The target was phospholipase A2.

Target sequence: MKGLLMLVWFLAYNVPAVPGSLLDLKSMIEKVTGKPALENYGFYGCYCGWGGHGTPMDGTDWCCWKHDRCYAQLEMQDCDVLTQAYRYRVTRGFVVCEHGSRCQRQLCACDQKFVYCLKRNVRSYNPLYQYYPNFLCT

Starting minibinder sequence: SEEEYYRRLIEEKLRRIRELGRNVGAAGLPELRREIEDFIRFMDELEAQGKQEDAWQHSLEKAKKYLRIRLREAERRAAQ

Predicted starting complex, target first:
Amino acid sequence: MKGLLMLVWFLAYNVPAVPGSLLDLKSMIEKVTGKPALENYGFYGCYCGWGGHGTPMDGTDWCCWKHDRCYAQLEMQDCDVLTQAYRYRVTRGFVVCEHGSRCQRQLCACDQKFVYCLKRNVRSYNPLYQYYPNFLCT
Amino acid sequence: SEEEYYRRLIEEKLRRIRELGRNVGAAGLPELRREIEDFIRFMDELEAQGKQEDAWQHSLEKAKKYLRIRLREAERRAAQ
């Protein structure tokens, strides 16, 4: 979950230049789920934002686990998942990734699959996991 | 090391609070509240003494929010 973790870092430390890819991820999450991205998904469970071990807590946490793997695969293919900006639009709840380089298209696809997964799991979102301590992930 | 000691202590306290919070009713609420308040005070003292690492700051702030949510949930259940 490097994208959400890095977004938390940039926002928490008031960094003047937030990389475009993190703003794209934040925007896409908010447009598709209707929830503020940082508060709802920046610290959730064992894989959303900080952390990266143990069994995911629920469906939402599994979305974050899969998104982490998607980014890891792109990093292995020399894509800069934290800084590569892409273009997308949302029409009637559907994300459309616009044309771009291979890295831009694949990064947008990772984020697209992620936000659909979050939306599918919004009814099972558990506030007890919103700030689940990483110390307890097993 | 001192770092490992505090890490294990934090984990143990969080596990205990999670166990106390399982199926807690009105009778168990005073103990749960006391344990949560004691742990928050403990974390605040660590911060004041400079004993925490930068990497822990995020995890400790996350843990404080978790504990407050857990207490609120337990209080809601006890009122039913």

All structures and binding outcomes described here were computed predictions, and none was measured.

## Design 1: Leu14Met

Leu14Met, in helix 1 of the binder, ranked worse than the starting design, which served as the reference. Leu14 had rested against the target's Pro133, Phe135 and Leu136, whereas the variant could not be placed reliably. Methionine is also hydrophobic, so this patch may prefer the branched, less flexible leucine.

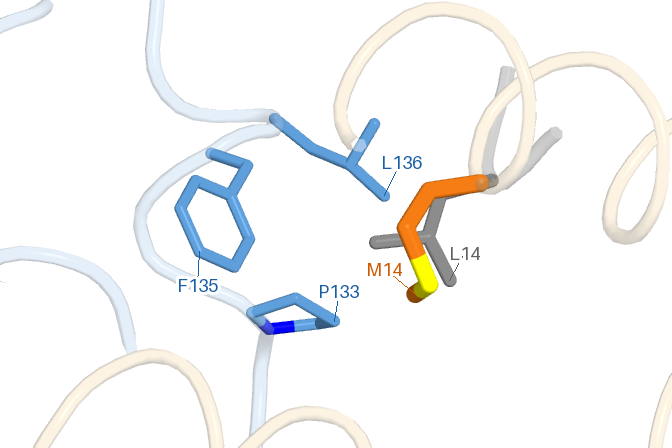
Leu14Met is shown with the old side chain in gray, the new one in orange, and target residues Pro133, Phe135 and Leu136 in blue. Each close-up shows one of several predicted models, with close polar atoms joined by dashes; the text counts only contacts that most of the models share.

## Design 2: Ile10Val

Ile10Val, in helix 1, was predicted to be tolerated, ranking about level with the reference. Isoleucine had lain against target Phe135, which the shorter valine only grazed. Binder Arg7 and Ser59 also lost touch with that ring, and binder His58 with target Trp50, suggesting that these contacts mattered little here. The mutation was not carried forward.

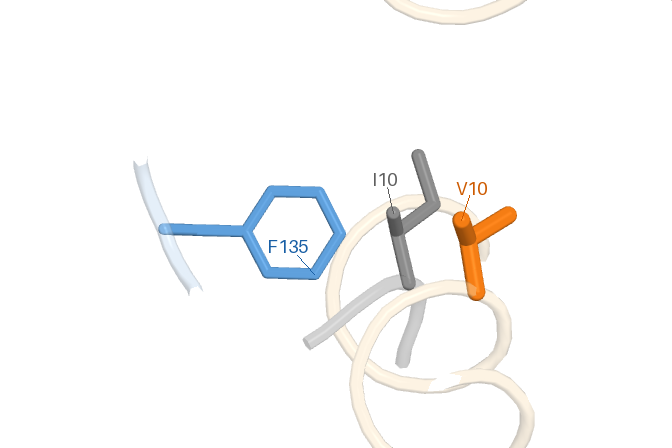
Ile10Val is shown beside target Phe135.

## Design 3: Arg18Val

With Arg18Val in helix 1, computed binding went down. The arginine had hydrogen-bonded to target Tyr132 and leaned on target Leu136, and no dependable complex emerged without it. Valine's short side chain cannot form that bond, which may explain the decline.

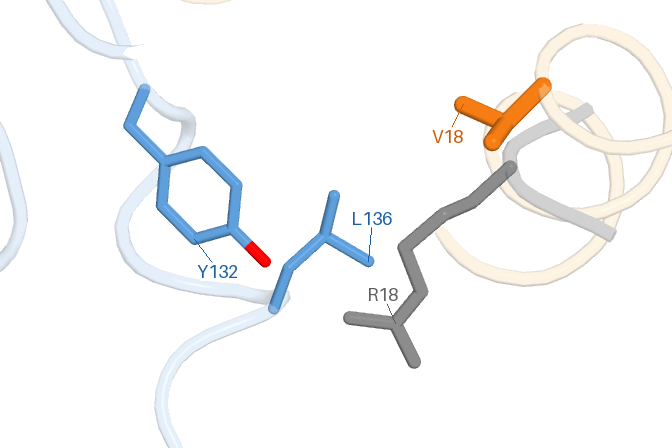
Arg18Val appears with target Tyr132 and Leu136.

## Design 4: Glu11Pro and Leu14Met

Combining Glu11Pro and Leu14Met in helix 1 was predicted to be damaging. Both original residues had touched target Phe135, but the variant's position on the target was uncertain. Proline tends to disrupt helices, although its effect could not be separated from that of Leu14Met, which had already ranked worse alone.

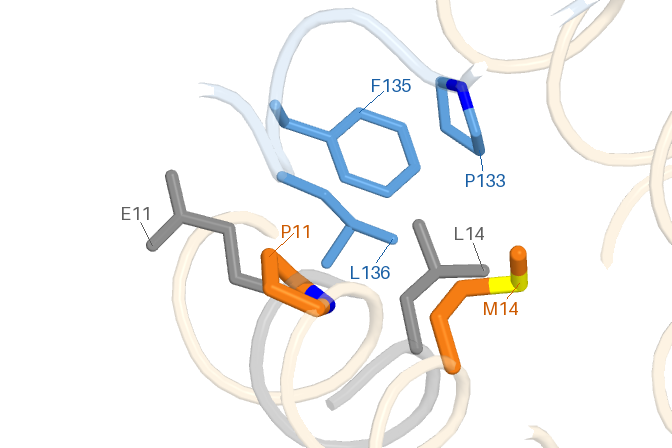
Glu11Pro and Leu14Met are drawn with target Pro133, Phe135 and Leu136.

## Design 5: Tyr66Leu and Ile69Glu

Tyr66Leu with Ile69Glu, both in helix 3, ranked far worse than the reference. Tyr66 had spanned the target's Tyr131, Tyr132, Pro133 and Leu136, while Ile69 met its Leu128 and Tyr131. The variant had no well-defined binding mode. Removing a broad ring or putting a charge against a largely nonpolar surface could each have been responsible.

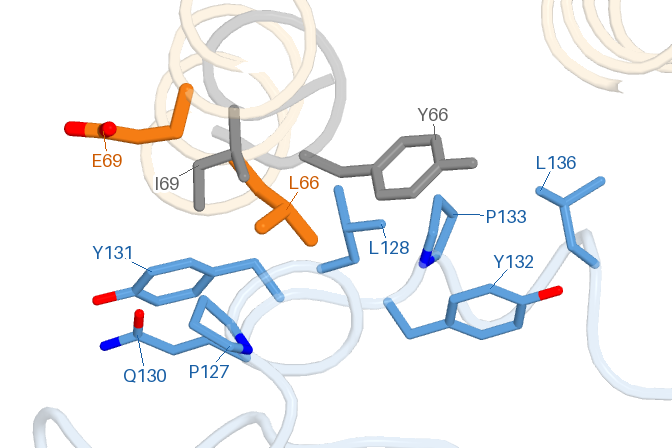
Tyr66Leu and Ile69Glu are overlaid on the reference pose, near target Leu128, Tyr131, Tyr132 and Pro133.

## Design 6: Lys62Leu and Tyr66Ile

The helix 3 mutations Lys62Leu and Tyr66Ile sent computed binding sharply down. Lys62 had hydrogen-bonded to target Asn134 and to the target backbone at Phe43, Gly45 and Tyr132. Leucine cannot supply those bonds, and isoleucine lacks the flat face of binder Tyr66. Either loss might explain why no credible complex was modelled.

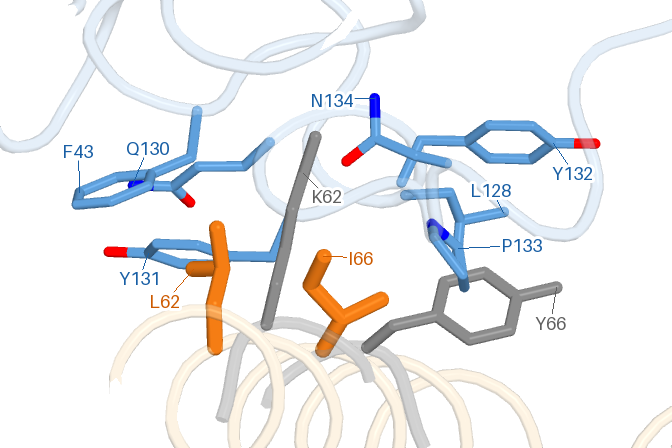
Lys62Leu and Tyr66Ile are superimposed on the reference pose, with target Phe43, Tyr131, Tyr132, Pro133 and Asn134.

## Design 7: His58Leu and Arg70Leu

Together, His58Leu and Arg70Leu in helix 3 were predicted to be advantageous. His58 had touched target Phe43 and Trp50, and its replacement kept only Phe43. Arg70 had merely brushed target Leu128, whereas Leu70 settled against it. Leucine suits both helices and hydrophobic neighbors, a plausible reason for the gain, though neither mutation was tested alone.

Elsewhere, binder Arg15 reached target Phe135, and binder Ile69 reached target Pro127 and Gln130. Binder Arg7 and Ile10 parted from target Phe135, as did binder Leu14 from target Pro133. Both mutations were carried forward in the new reference.

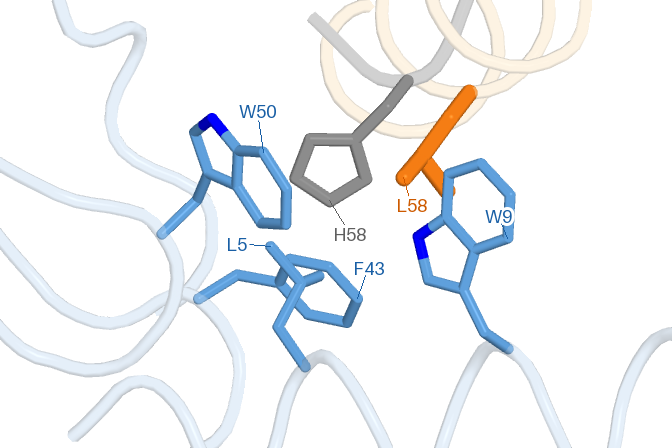
His58Leu is shown among target Leu5, Trp9, Phe43 and Trp50.

## Design 8: Lys62Leu

Lys62Leu alone ranked far worse than the new reference. The lysine had lain along target Phe43 and Tyr131 while hydrogen-bonding to target Asn134 and the backbone of target Tyr132. With leucine, the binder found no reliable placement. This site appeared to need a slender chain ending in a charged hydrogen-bond donor, which hydrophobic bulk could not replace.

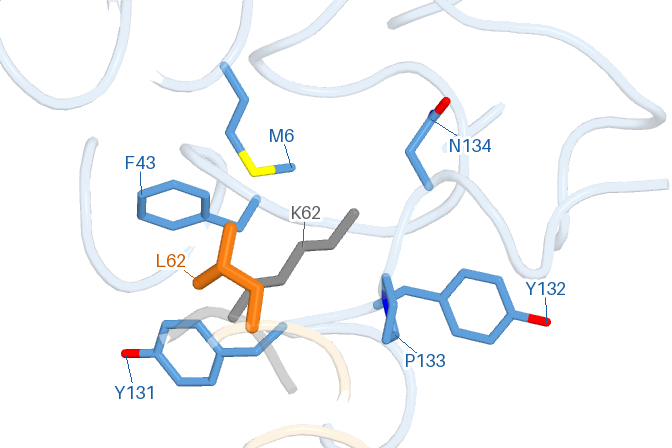
Lys62Leu appears with target Phe43, Tyr131, Tyr132 and Asn134.

## Design 9: Asp54Leu and Tyr66Ile

Asp54Leu and Tyr66Ile, in helix 3, were predicted to be severely damaging as a pair. Asp54 had touched target Trp9 and Tyr13, hydrogen-bonding to the latter, and Tyr66 had covered target Tyr131, Tyr132 and Pro133. The new complex was too uncertain for its contacts to be read. Loss of the ring was again a possible cause, but a share for Asp54Leu could not be excluded.

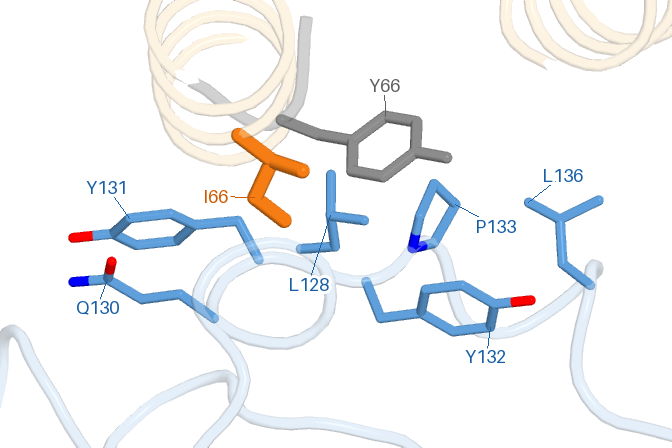
Tyr66Ile is overlaid on the reference pose beside target Tyr131, Tyr132, Pro133 and Leu136.

## Design 10: Glu61Arg and Tyr66Leu

When helix 3 carried Glu61Arg and Tyr66Leu, computed binding went down steeply, and the binding mode was unresolved. Glu61 had made no consistent contact with the target, so suspicion fell mainly on losing binder Tyr66 from the surface around target Pro133. The charge reversal could still have acted indirectly.

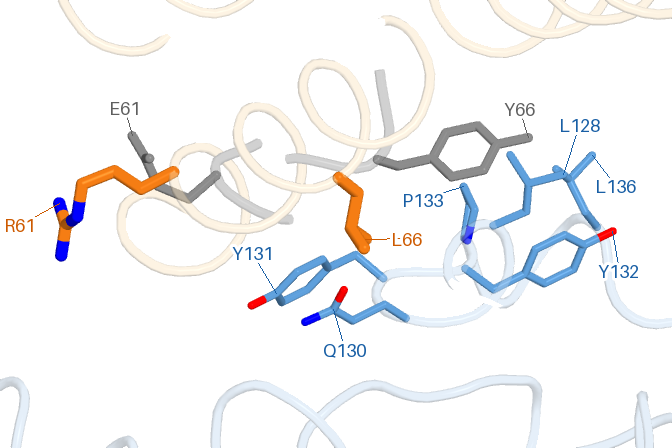
Glu61Arg and Tyr66Leu are set onto the reference pose, with target Tyr131, Tyr132, Pro133 and Leu136.

## Design 11: Arg18Lys and Leu70Val

Arg18Lys in helix 1, paired with Leu70Val in helix 3, ranked far worse. Arg18 had hydrogen-bonded to target Tyr132, and Leu70 had met target Leu128; the variant gave no trustworthy arrangement. Both mutations preserved the general chemistry while shortening the side chain, so reach or shape probably mattered at one or both sites.

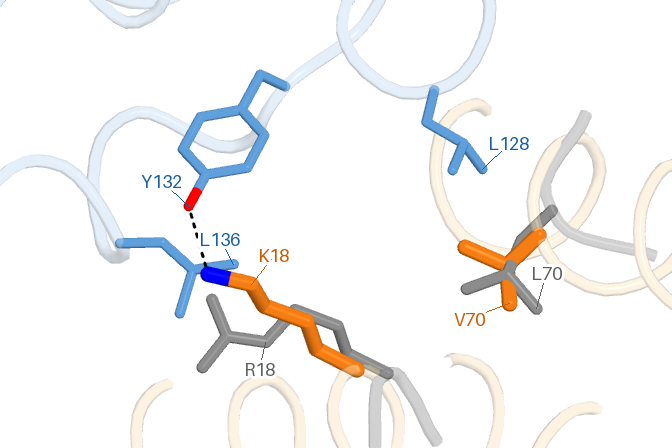
Arg18Lys and Leu70Val are drawn with target Leu128, Tyr132 and Leu136.

## Design 12: Asp54Tyr and Lys62Tyr

Introducing Asp54Tyr and Lys62Tyr into helix 3 was predicted to be highly damaging. Both original side chains had hydrogen-bonded to the target, and the variant could not be positioned with confidence. A rigid ring probably could not reproduce the lysine's bonds to target Tyr132 and Asn134, in keeping with Design 8. The effect of Asp54Tyr itself remained unknown.

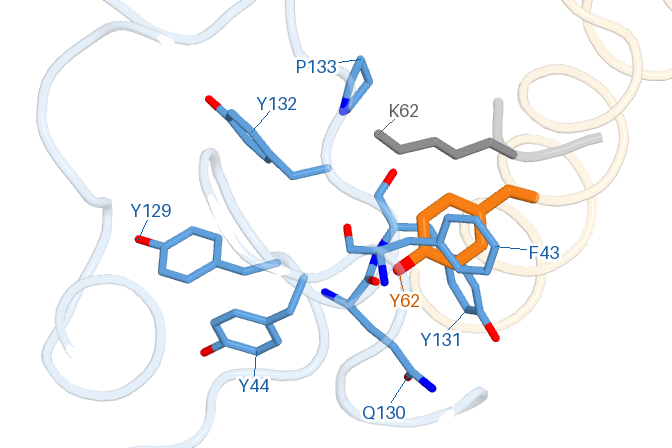
Lys62Tyr is superimposed on the reference pose among target Phe43, Tyr131, Tyr132 and Pro133.

## Design 13: Lys62Trp

With Lys62Trp in helix 3, computed binding fell far below that of the reference, and no convincing complex was obtained. Although the lysine had sat against the aromatic target residues Phe43 and Tyr131, another ring was no substitute. Like leucine and tyrosine, tryptophan lacks the flexible, charged tip that seemed to anchor the binder to the target backbone.

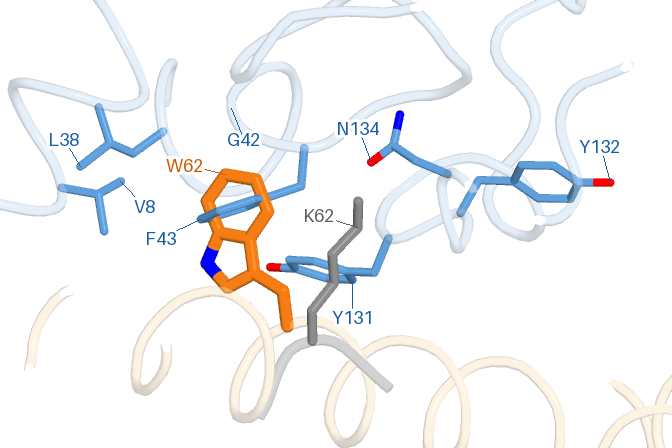
Lys62Trp is overlaid on the reference pose near target Phe43, Tyr131, Tyr132 and Asn134.

## Design 14: Asp54Ile

Asp54Ile, in helix 3, ranked better than the reference. Isoleucine stayed against target Trp9 but gave up the contact and hydrogen bond with target Tyr13. The binder also shifted: its Ile10 regained target Phe135, and its Leu14 picked up target Pro133 and Leu136. Meanwhile, binder Arg15 left target Phe135, and binder Tyr66 left target Tyr131.

A nonpolar side chain may suit the tryptophan better than a carboxylate does, though the reseating of helix 1 could also have contributed. Asp54Ile was carried forward, making this design the reference.

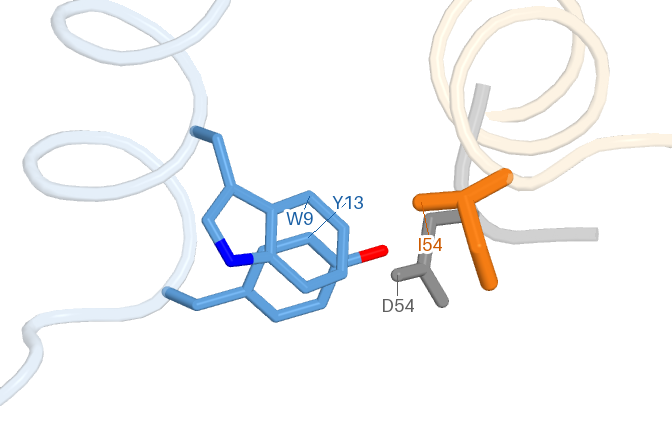
Asp54Ile is shown with target Trp9 and Tyr13.

## Design 15: Leu58Gly and Tyr66Leu

Leu58Gly plus Tyr66Leu, in helix 3, was predicted to be strongly damaging. In the reference, Leu58 had rested on target Trp50, and Tyr66 on target Tyr132, Pro133 and Leu136. The variant's placement was unreliable. Glycine removes the side chain and tends to loosen a helix, which may have compounded the loss of the ring.

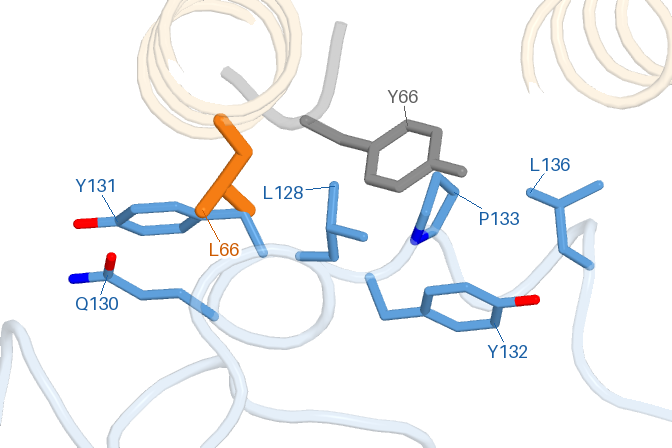
Tyr66Leu is set onto the reference pose beside target Tyr131, Tyr132, Pro133 and Leu136.

## Design 16: Lys65Glu

Lys65Glu, in helix 3, ranked far worse and was not kept. The lysine had lain against target Tyr131, and the variant yielded no clear binding mode. A shorter, negative side chain may be a poor partner for an aromatic face, but this contact alone did not readily explain so large a drop.

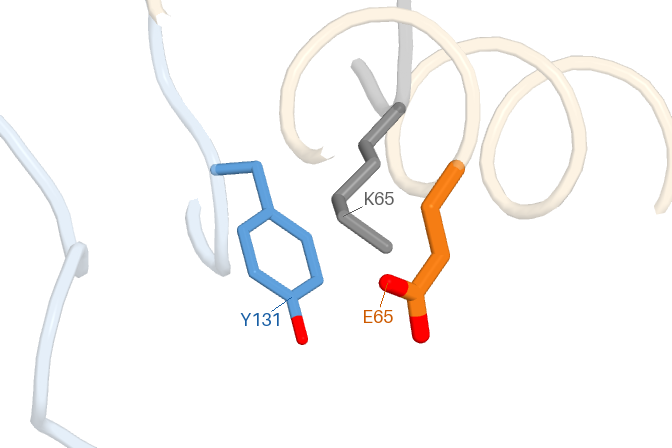
Lys65Glu appears next to target Tyr131.

## Final design

Design 14, carrying Asp54Ile, His58Leu and Arg70Leu, was the best overall. It ranked far better than the start, and its interface was predicted with confidence.

Final sequence: SEEEYYRRLIEEKLRRIRELGRNVGAAGLPELRREIEDFIRFMDELEAQGKQEIAWQLSLEKAKKYLRILLREAERRAAQ

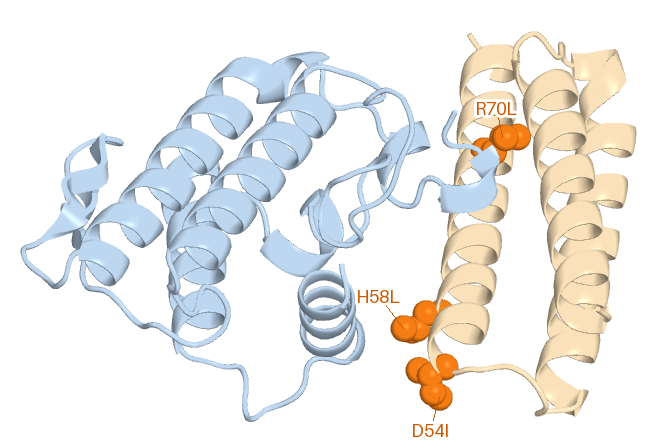
The whole final complex is shown with the target in pale blue, the binder in pale orange, and side chains that differ from the start as orange spheres.

## What the predictions favored

The predictions favored a polar anchor surrounded by hydrophobic contacts. The anchor was binder Lys62, hydrogen-bonded to target Asn134 and the target backbone at Phe43 and Tyr132. Nearby, binder Lys65 lay against target Tyr131, and binder Tyr66 covered target Tyr132, Pro133 and Leu136. Every design lacking that tyrosine ranked far worse, although it was never changed alone.

On the flanks, the preferred binder had aliphatic side chains: Ile54 against target Trp9, Leu58 against target Trp50, and Ile69 and Leu70 against target Leu128. The two leucines were supported only as a pair. In helix 1, the predictions favored binder Leu14 on target Pro133, Phe135 and Leu136, and the long hydrogen-bond donor Arg18 reaching target Tyr132. Binder position 10 accepted isoleucine or valine.

For the binder, the predictions argued against leucine or aromatic residues at 62, glutamate at 65, methionine at 14 and valine at 18. Paired mutations gave less direct warnings against aliphatic residues at 66, glutamate at 69, shorter side chains at 18 and 70, and proline or glycine within the contacting helices.